Interviewer: The target is an SGNH hydrolase-type esterase domain-containing protein from a Candidatus Rokubacteria bacterium, possibly just one domain: MTAEQMIAGLKQLAVRARTAGIKIFGGTLLPFENETFLPGAWTPAREKTRQAVNEWIREGGAFDAVIDFDQALRDPEHPTSMVPAYDCGDHLHPGDLGYTKMGDAIELKLFE

The starting design is an 85-residue minibinder: LSAFNSDEGLGLKLVYKLDYDDPKLTLKEFFRKVFKEISDLVINNDLIPGTFRYVIARFKGEDYVVVFYVDGKRAPGLSIAKLPN

Structure prediction before any mutation:
Amino acid sequence: MTAEQMIAGLKQLAVRARTAGIKIFGGTLLPFENETFLPGAWTPAREKTRQAVNEWIREGGAFDAVIDFDQALRDPEHPTSMVPAYDCGDHLHPGDLGYTKMGDAIELKLFE
Amino acid sequence: LSAFNSDEGLGLKLVYKLDYDDPKLTLKEFFRKVFKEISDLVINNDLIPGTFRYVIARFKGEDYVVVFYVDGKRAPGLSIAKLPN
């Protein structure tokens, strides 16, 4: 899937919510580099796609607010991967601490 | 609700309705449970890649919609809405 296809879907989602008078918040995409678990599943091209979608989510203005899951969980030393402690061990899905950090990334004022 | 429940265009499909009635649960813990449920759902099912799906989850009388994008065994994009009463 291309960045354009995903962005078009997210734009349509935002339009549907706005038309219904519903606030909607966009979450950025988590990193998923994993050469040992799913060889070839991550590629530089797929990383560029993720970065393009995240830039659009952060800057595109389509959502009522942005929940920056990517920033919250990514490893500053290797930002194409999660902090190891947040990883369930497969380099693809968060573990328990990772899900806790995702919940913490949500500003509760958004729902007031 | 009809804003999200449509097969046309975006291809959104409801996957689950969840109801969390634990009075001790905080909103952050609620979202943690919903996100984990979505991950388990994607891992344990053969959802069509490149589609958007959603769950509706009720917490303390309020309905929340969490929309996710299916990318193999990942749900990398999460969008969150609180439905009006």
């Amino acid at each position: 899937m291309t960045a354009e296809q995903m962005i078009a879907g997210l734009k349509q989602l935002a339009v549907r919510a706005r038309t219904a008078g519903i606030k909607i918040f966009g979450g950025t995409l988590l990193p998923f580099e994993n050469e040992t678990f799913l060889p070839g599943a991550w590629t530089p091209a797929r990383e560029k796609t993720r970065q393009a979608v995240n830039e659009w989510i952060r800057e595109g203005g389509a959502f009522d607010a942005v929940i920056d899951f990517d920033q919250a969980l990514r490893d500053p030393e290797h930002p194409t991967s999660m902090v190891p402690a947040y990883d369930c061990g497969d380099h693809l899905h968060p573990g328990d601490l990772g899900y806790t950090k995702m919940g913490d990334a949500i500003e509760l004022k958004l729902f007031e | 609700l009809s804003a999200f429940n449509s097969d046309e265009g975006l291809g959104l499909k409801l996957v689950y309705k969840l109801d969390y009635d634990d009075p001790k649960l905080t909103l952050k813990e609620f979202f943690r449970k919903v996100f984990k449920e979505i991950s388990d759902l994607v891992i344990n099912n053969d959802l069509i890649p490149g589609t958007f799906r959603y769950v509706i989850a009720r917490f303390k009388g309020e309905d929340y919609v969490v929309v996710f994008y299916v990318d193999g065994k990942r749900a990398p994009g999460l969008s969150i809405a609180k439905l009006p009463n």

How does it sit?

Designer: The structures and binding effects here all come from computation rather than measurement. The binder's first helix lays Phe31 and Phe35 against a hydrophobic patch that includes target Phe69, Ile106 and Phe111. Binder Leu78 and Ile80 pair backbones with target Gly27 and Phe25, while an early binder loop lies along the target helix carrying Leu13 and Arg16.

Interviewer: In that loop, Glu8 makes a backbone hydrogen bond to target Arg16. True or false: Glu8→Asp would boost affinity.

Designer: False; predicted affinity stays level. The shorter aspartate forms a salt bridge with Arg16 instead, apparently an even trade. Glu8 stays.

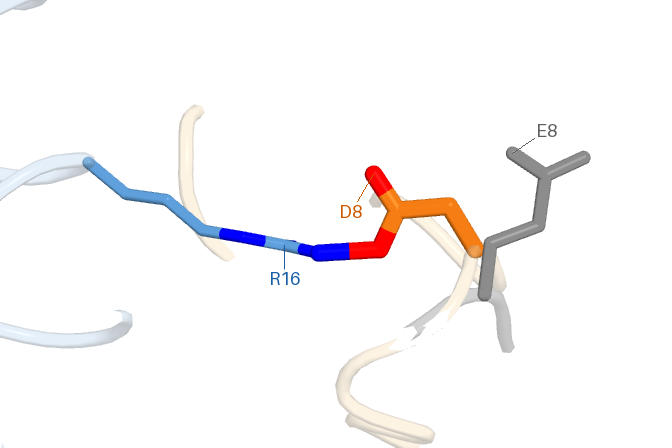
Glu8→Asp beside target Arg16, with the old side chain gray, the new one orange and target residues blue. The close-ups each come from a single predicted structure, whose polar contacts are dashed; some don't hold up in repeat predictions, and the text doesn't count them.

Interviewer: Leu83, in the binder's tail, only grazes target Ile22. Is Leu83→Ala worth it?

Designer: Probably not; binding is predicted to fall. Alanine makes no lasting target contact. Leucine may shield a little hydrophobic surface or steady the tail, and it stays.

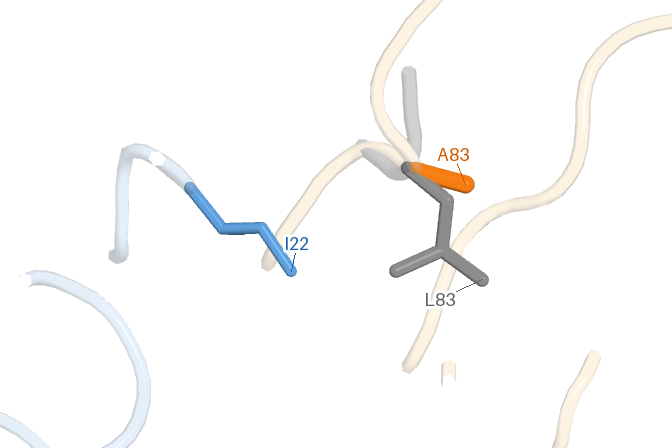
Leu83→Ala beside target Ile22.

Interviewer: Binder loop residue Phe4 rests on target Leu13 and Ile22, and Phe52, in the second strand, on target Gly9 and Leu10. Does Phe4→Leu + Phe52→Tyr strengthen or weaken the complex?

Designer: Neither, in the prediction. Leu4 contacts target Arg16, Ala17 and Ile22, while Tyr52 adds a hydrogen bond to the target's Met6 backbone. New polar contacts may just offset Leu4 leaving Leu13. Neither mutation is kept.

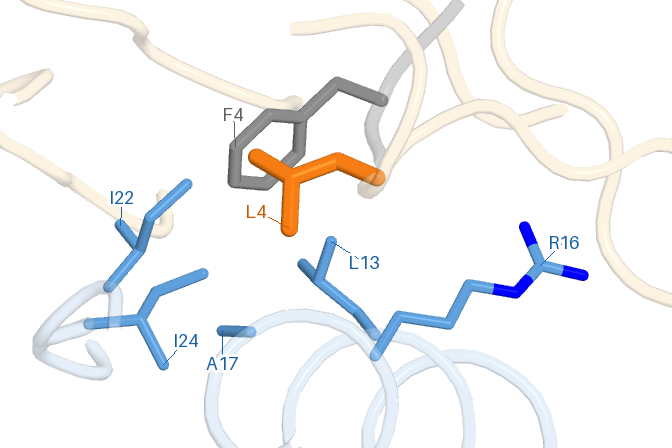
Phe4→Leu among target Leu13, Arg16, Ala17, Ile22 and Ile24.

Interviewer: Pro76, in the binder's fourth strand, sits against target Leu29. How does Pro76→Ala compare with the best design so far?

Designer: It probably outperforms it, and is carried forward. Alanine only brushes target Met6 and Leu29, but binder Asp71 gains a salt bridge with target Arg46, and binder Arg74 a hydrogen bond to the target's Leu30 backbone. Removing proline's constraint may let the strand settle better.

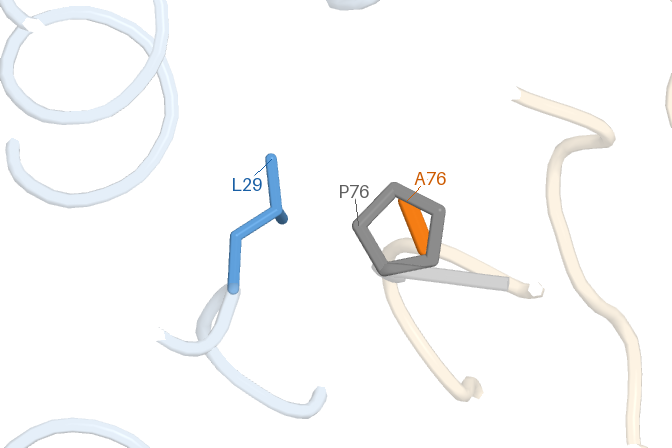
Pro76→Ala beside target Leu29.

Interviewer: Binder loop residue Ser6 hardly reaches target Arg16. Would you expect Ser6→Asn to weaken or strengthen the grip?

Designer: Neither; the modelled grip is essentially unchanged. Asparagine is just as marginal a neighbour of Arg16, so it likely adds nothing. Ser6 stays.

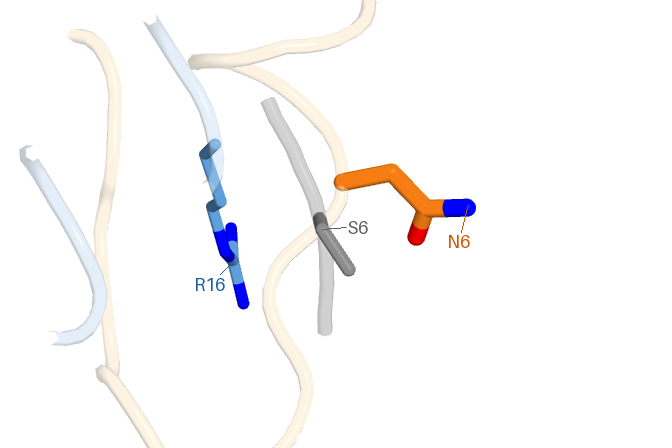
Ser6→Asn beside target Arg16.

Interviewer: Lys82, in the binder's fifth strand, lies against target Phe111 and hydrogen-bonds to its backbone. Would Lys82→Phe compromise the hold?

Designer: Yes, a weaker hold is predicted. Phe82 pairs backbones with target Lys23 and touches Phe25 and Phe111, but the bond to Phe111 disappears, and binder Leu78 leaves target Phe69. Those losses may outweigh the added packing, so lysine stays.

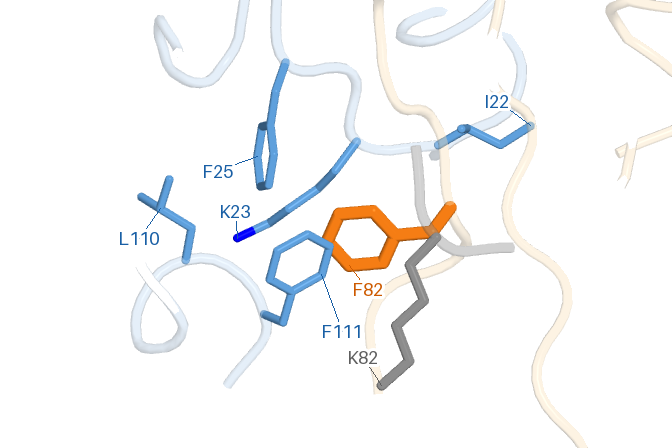
Lys82→Phe among target Ile22, Lys23, Phe25, Leu110 and Phe111.

Interviewer: Binder loop residue Ala3 skims target Arg16 and Ala20, and Ser39, in the first helix, hydrogen-bonds to target Tyr99. True or false: Ala3→Pro + Ser39→Asp would boost affinity.

Designer: True, predicted affinity goes up, and both join Ala76. Pro3 settles onto Ala20, while Asp39 keeps the hydrogen bond and packs against target His93 and Tyr99. Binder Arg74 also no longer sits near the like-charged target Arg46. Proline may stiffen the loop and aspartate may accept the bond better, but their contributions can't be separated.

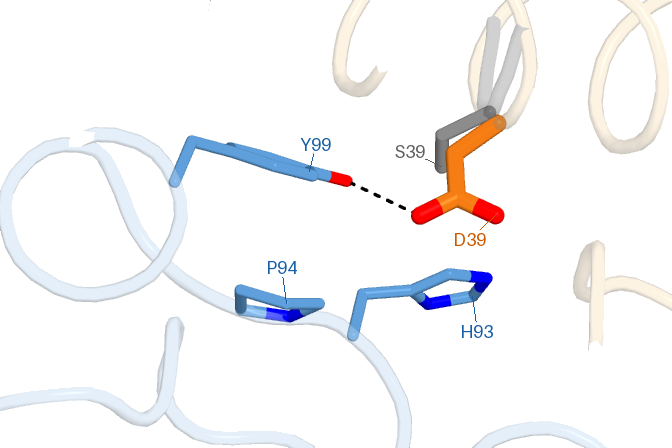
Ser39→Asp beside target His93, Pro94 and Tyr99.

Interviewer: Val67, in the binder's third strand, touches target Leu13. Is Val67→Leu worthwhile?

Designer: Not for binding; no change is expected. Leucine still meets Leu13, which gains binder Phe52 as a partner but loses binder Phe4. The extra bulk seems merely to reshuffle the packing. Valine stays.

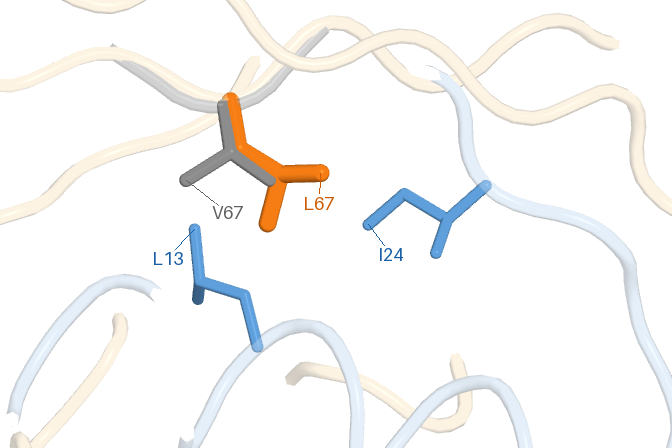
Val67→Leu beside target Leu13 and Ile24.

Interviewer: In the binder's early loop, Pro3 rests on target Ala20 and Gly11 grazes target Arg16. Does Pro3→Ala + Gly11→Glu strengthen or weaken the complex?

Designer: It is predicted to weaken it, so neither is kept. Ala3 only skims Arg16 and Ala20, and Glu11 finds no steady partner. Losing proline's packing, glycine's backbone freedom, or both could be responsible.

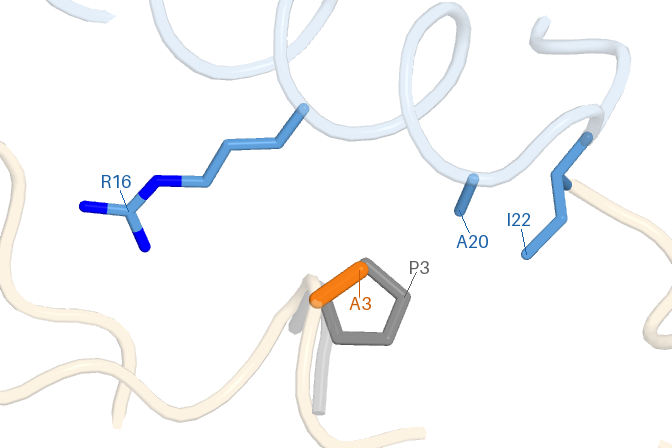
Pro3→Ala beside target Arg16, Ala20 and Ile22.

Interviewer: Binder helix residue Lys28 lies against target Gly103, Asp104 and Leu108, bonding to Asp104's backbone. Asp71, in the third strand, pairs with target Arg46. Evaluate Lys28→Gln + Asp71→Glu against the best design so far.

Designer: It probably matches it, and isn't adopted. Gln28 keeps those contacts and adds a hydrogen bond to the target's Ile106 backbone, while Glu71 preserves the salt bridge. Both seem to do their predecessors' jobs.

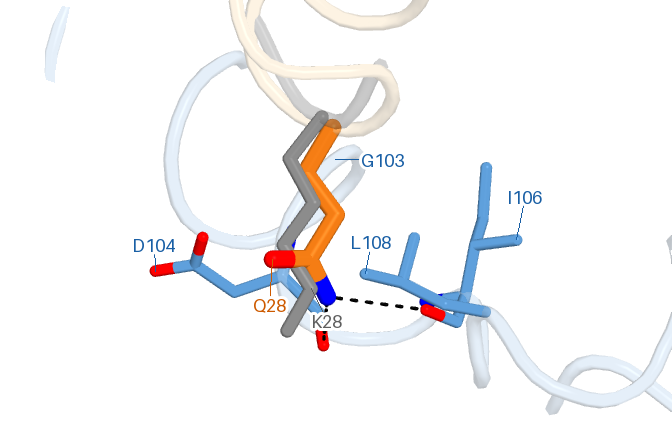
Lys28→Gln among target Gly103, Asp104, Ile106 and Leu108.

Interviewer: Binder helix residue Phe31 contacts target Ile106 and Phe111. Ile80, in the fifth strand, also touches Phe111 and pairs backbones with target Phe25. Does Phe31→Leu + Ile80→Glu loosen or tighten the grip?

Designer: The predicted grip is far looser, and the pair is dropped. The same contacts persist, so they alone don't explain it. Burying glutamate's charge among hydrophobic side chains is probably costly, though losing the aromatic ring may also matter.

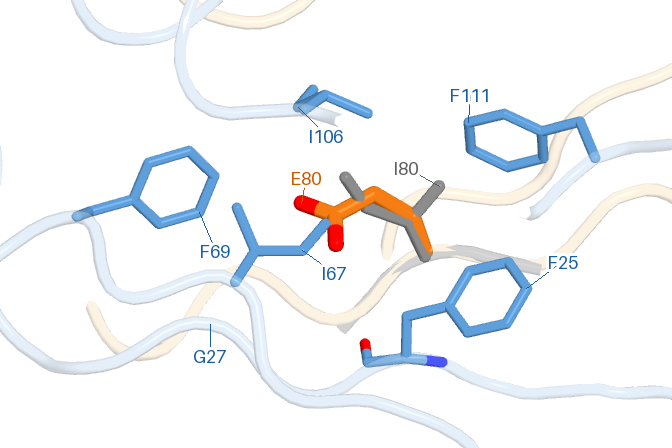
Ile80→Glu among target Phe25, Gly27, Ile67, Phe69, Ile106 and Phe111.

Interviewer: Binder Glu8 still makes its backbone hydrogen bond to target Arg16. Would Glu8→Asp compromise the hold of the best design so far?

Designer: Unlikely; the computed hold stays the same. A salt bridge again replaces that bond, and binder Leu10 now leans on Arg16. Either acid seems to suit this spot, and Glu8 remains.

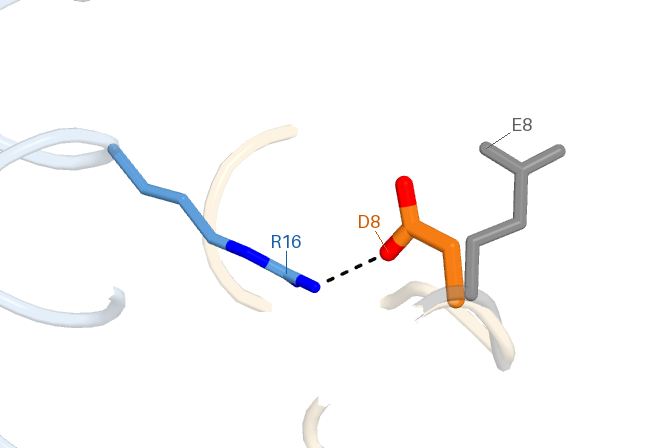
Glu8→Asp beside target Arg16.

Interviewer: Binder Leu83 still just brushes target Ile22. True or false: Leu83→Lys would raise affinity.

Designer: False; predicted affinity goes down. Lysine brushes Ile22 too, but neighbouring Lys82 trades its bond to target Phe111 for backbone pairing with target Lys23. Since alanine also did worse, leucine may help position the tail. It stays.

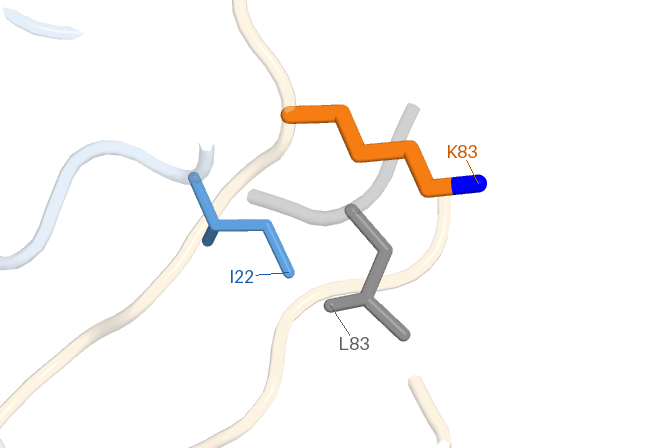
Leu83→Lys beside target Ile22.

Interviewer: Binder loop residue Lys73 lies on target Phe37 and Leu38, with a backbone hydrogen bond to target His93. Is Lys73→Gln worth making?

Designer: Not for binding; no change is predicted. Glutamine loses Leu38 but retains Phe37 and the backbone bond, suggesting the charge matters little. Lysine stays.

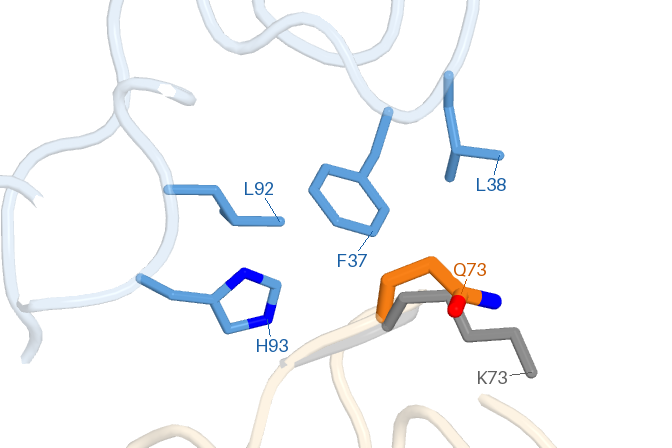
Lys73→Gln among target Phe37, Leu38, Leu92 and His93.

Interviewer: Arg32, in the binder's first helix, sits against target Tyr99 and Thr100. Does Arg32→Gln strengthen or weaken the complex?

Designer: It is expected to do neither. Glutamine keeps both contacts, while binder Lys28 gains a salt bridge with target Asp104 and leaves target Leu108. Packing likely matters more than charge at position 32. Arginine remains.

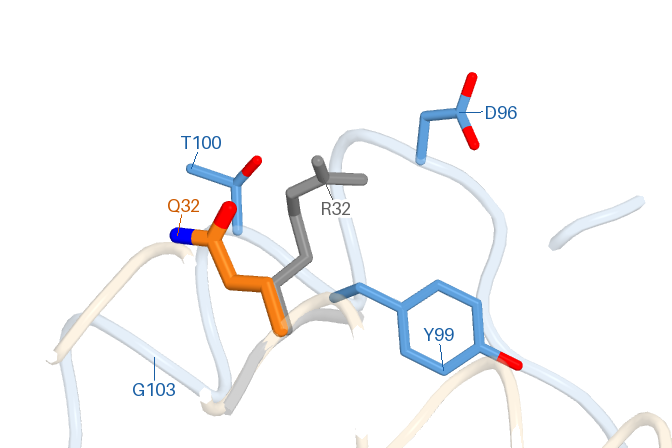
Arg32→Gln among target Asp96, Tyr99, Thr100 and Gly103.

Interviewer: Binder helix residue Phe35 touches target Phe69, Tyr99, Met102 and Ile106, while binder Ile80 meets target Phe25 and Phe111. How does Phe35→Leu + Ile80→Leu compare with the best design so far?

Designer: It probably comes out level, and isn't kept. Leu35 retains only Phe69 and Met102, but Leu80 keeps its contacts and adds target Ile67 and Ile106, and binder Phe31 reaches target Leu108. These hydrophobic neighbours may compensate for one another.

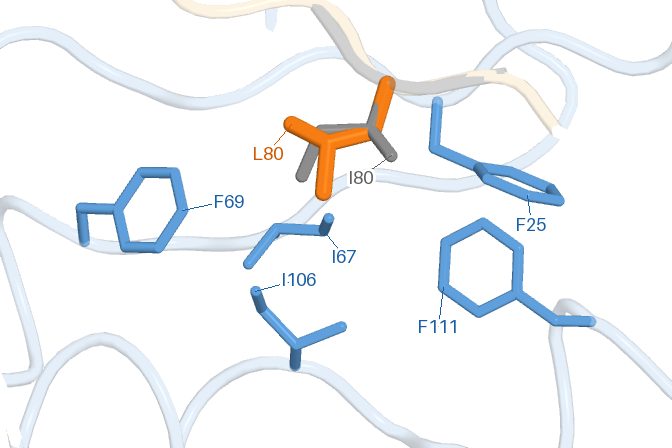
Ile80→Leu among target Phe25, Ile67, Phe69, Ile106 and Phe111.

Interviewer: Which design is best overall?

Designer: The one carrying Ala3→Pro + Ser39→Asp + Pro76→Ala, predicted to bind far better than the start, with a confidently modelled interface: LSPFNSDEGLGLKLVYKLDYDDPKLTLKEFFRKVFKEIDDLVINNDLIPGTFRYVIARFKGEDYVVVFYVDGKRAAGLSIAKLPN

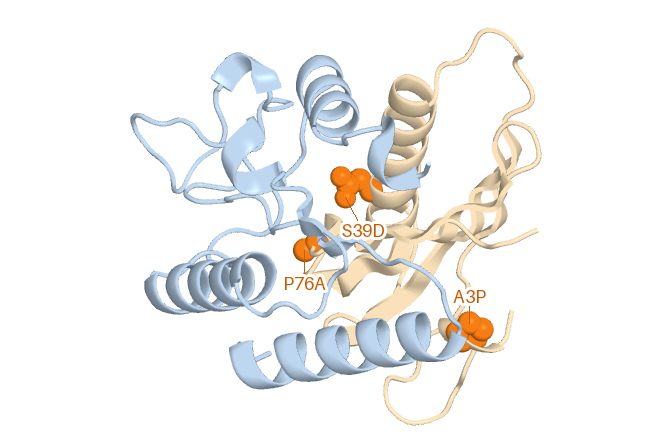
The final complex, with the target pale blue, the binder pale orange and side chains that differ from the start as orange spheres.

Interviewer: What does this target want from a binder?

Designer: The predictions favor hydrophobic side chains at binder positions 31, 35 and 80, covering the target's Phe69, Ile106 and Phe111, alongside backbone pairing with its Phe25 and Gly27. Binder Phe4, Leu10, Phe52 and Val67 cover a second patch around target Gly9 and Leu13.

Around those patches, they favor alanine over proline at binder position 76, Pro3 together with Asp39, and leucine at 83. They also favor Lys82 bonding to the target's Phe111 backbone, since both designs that lose that bond fare worse. Either acid serves at binder positions 8 and 71, facing target arginines, and glutamine is tolerated at 28, 32 and 73.

They disfavor phenylalanine at 82, alanine or lysine at 83, Pro3→Ala + Gly11→Glu, and above all Phe31→Leu + Ile80→Glu, which removes a ring and brings a charge into the hydrophobic patch.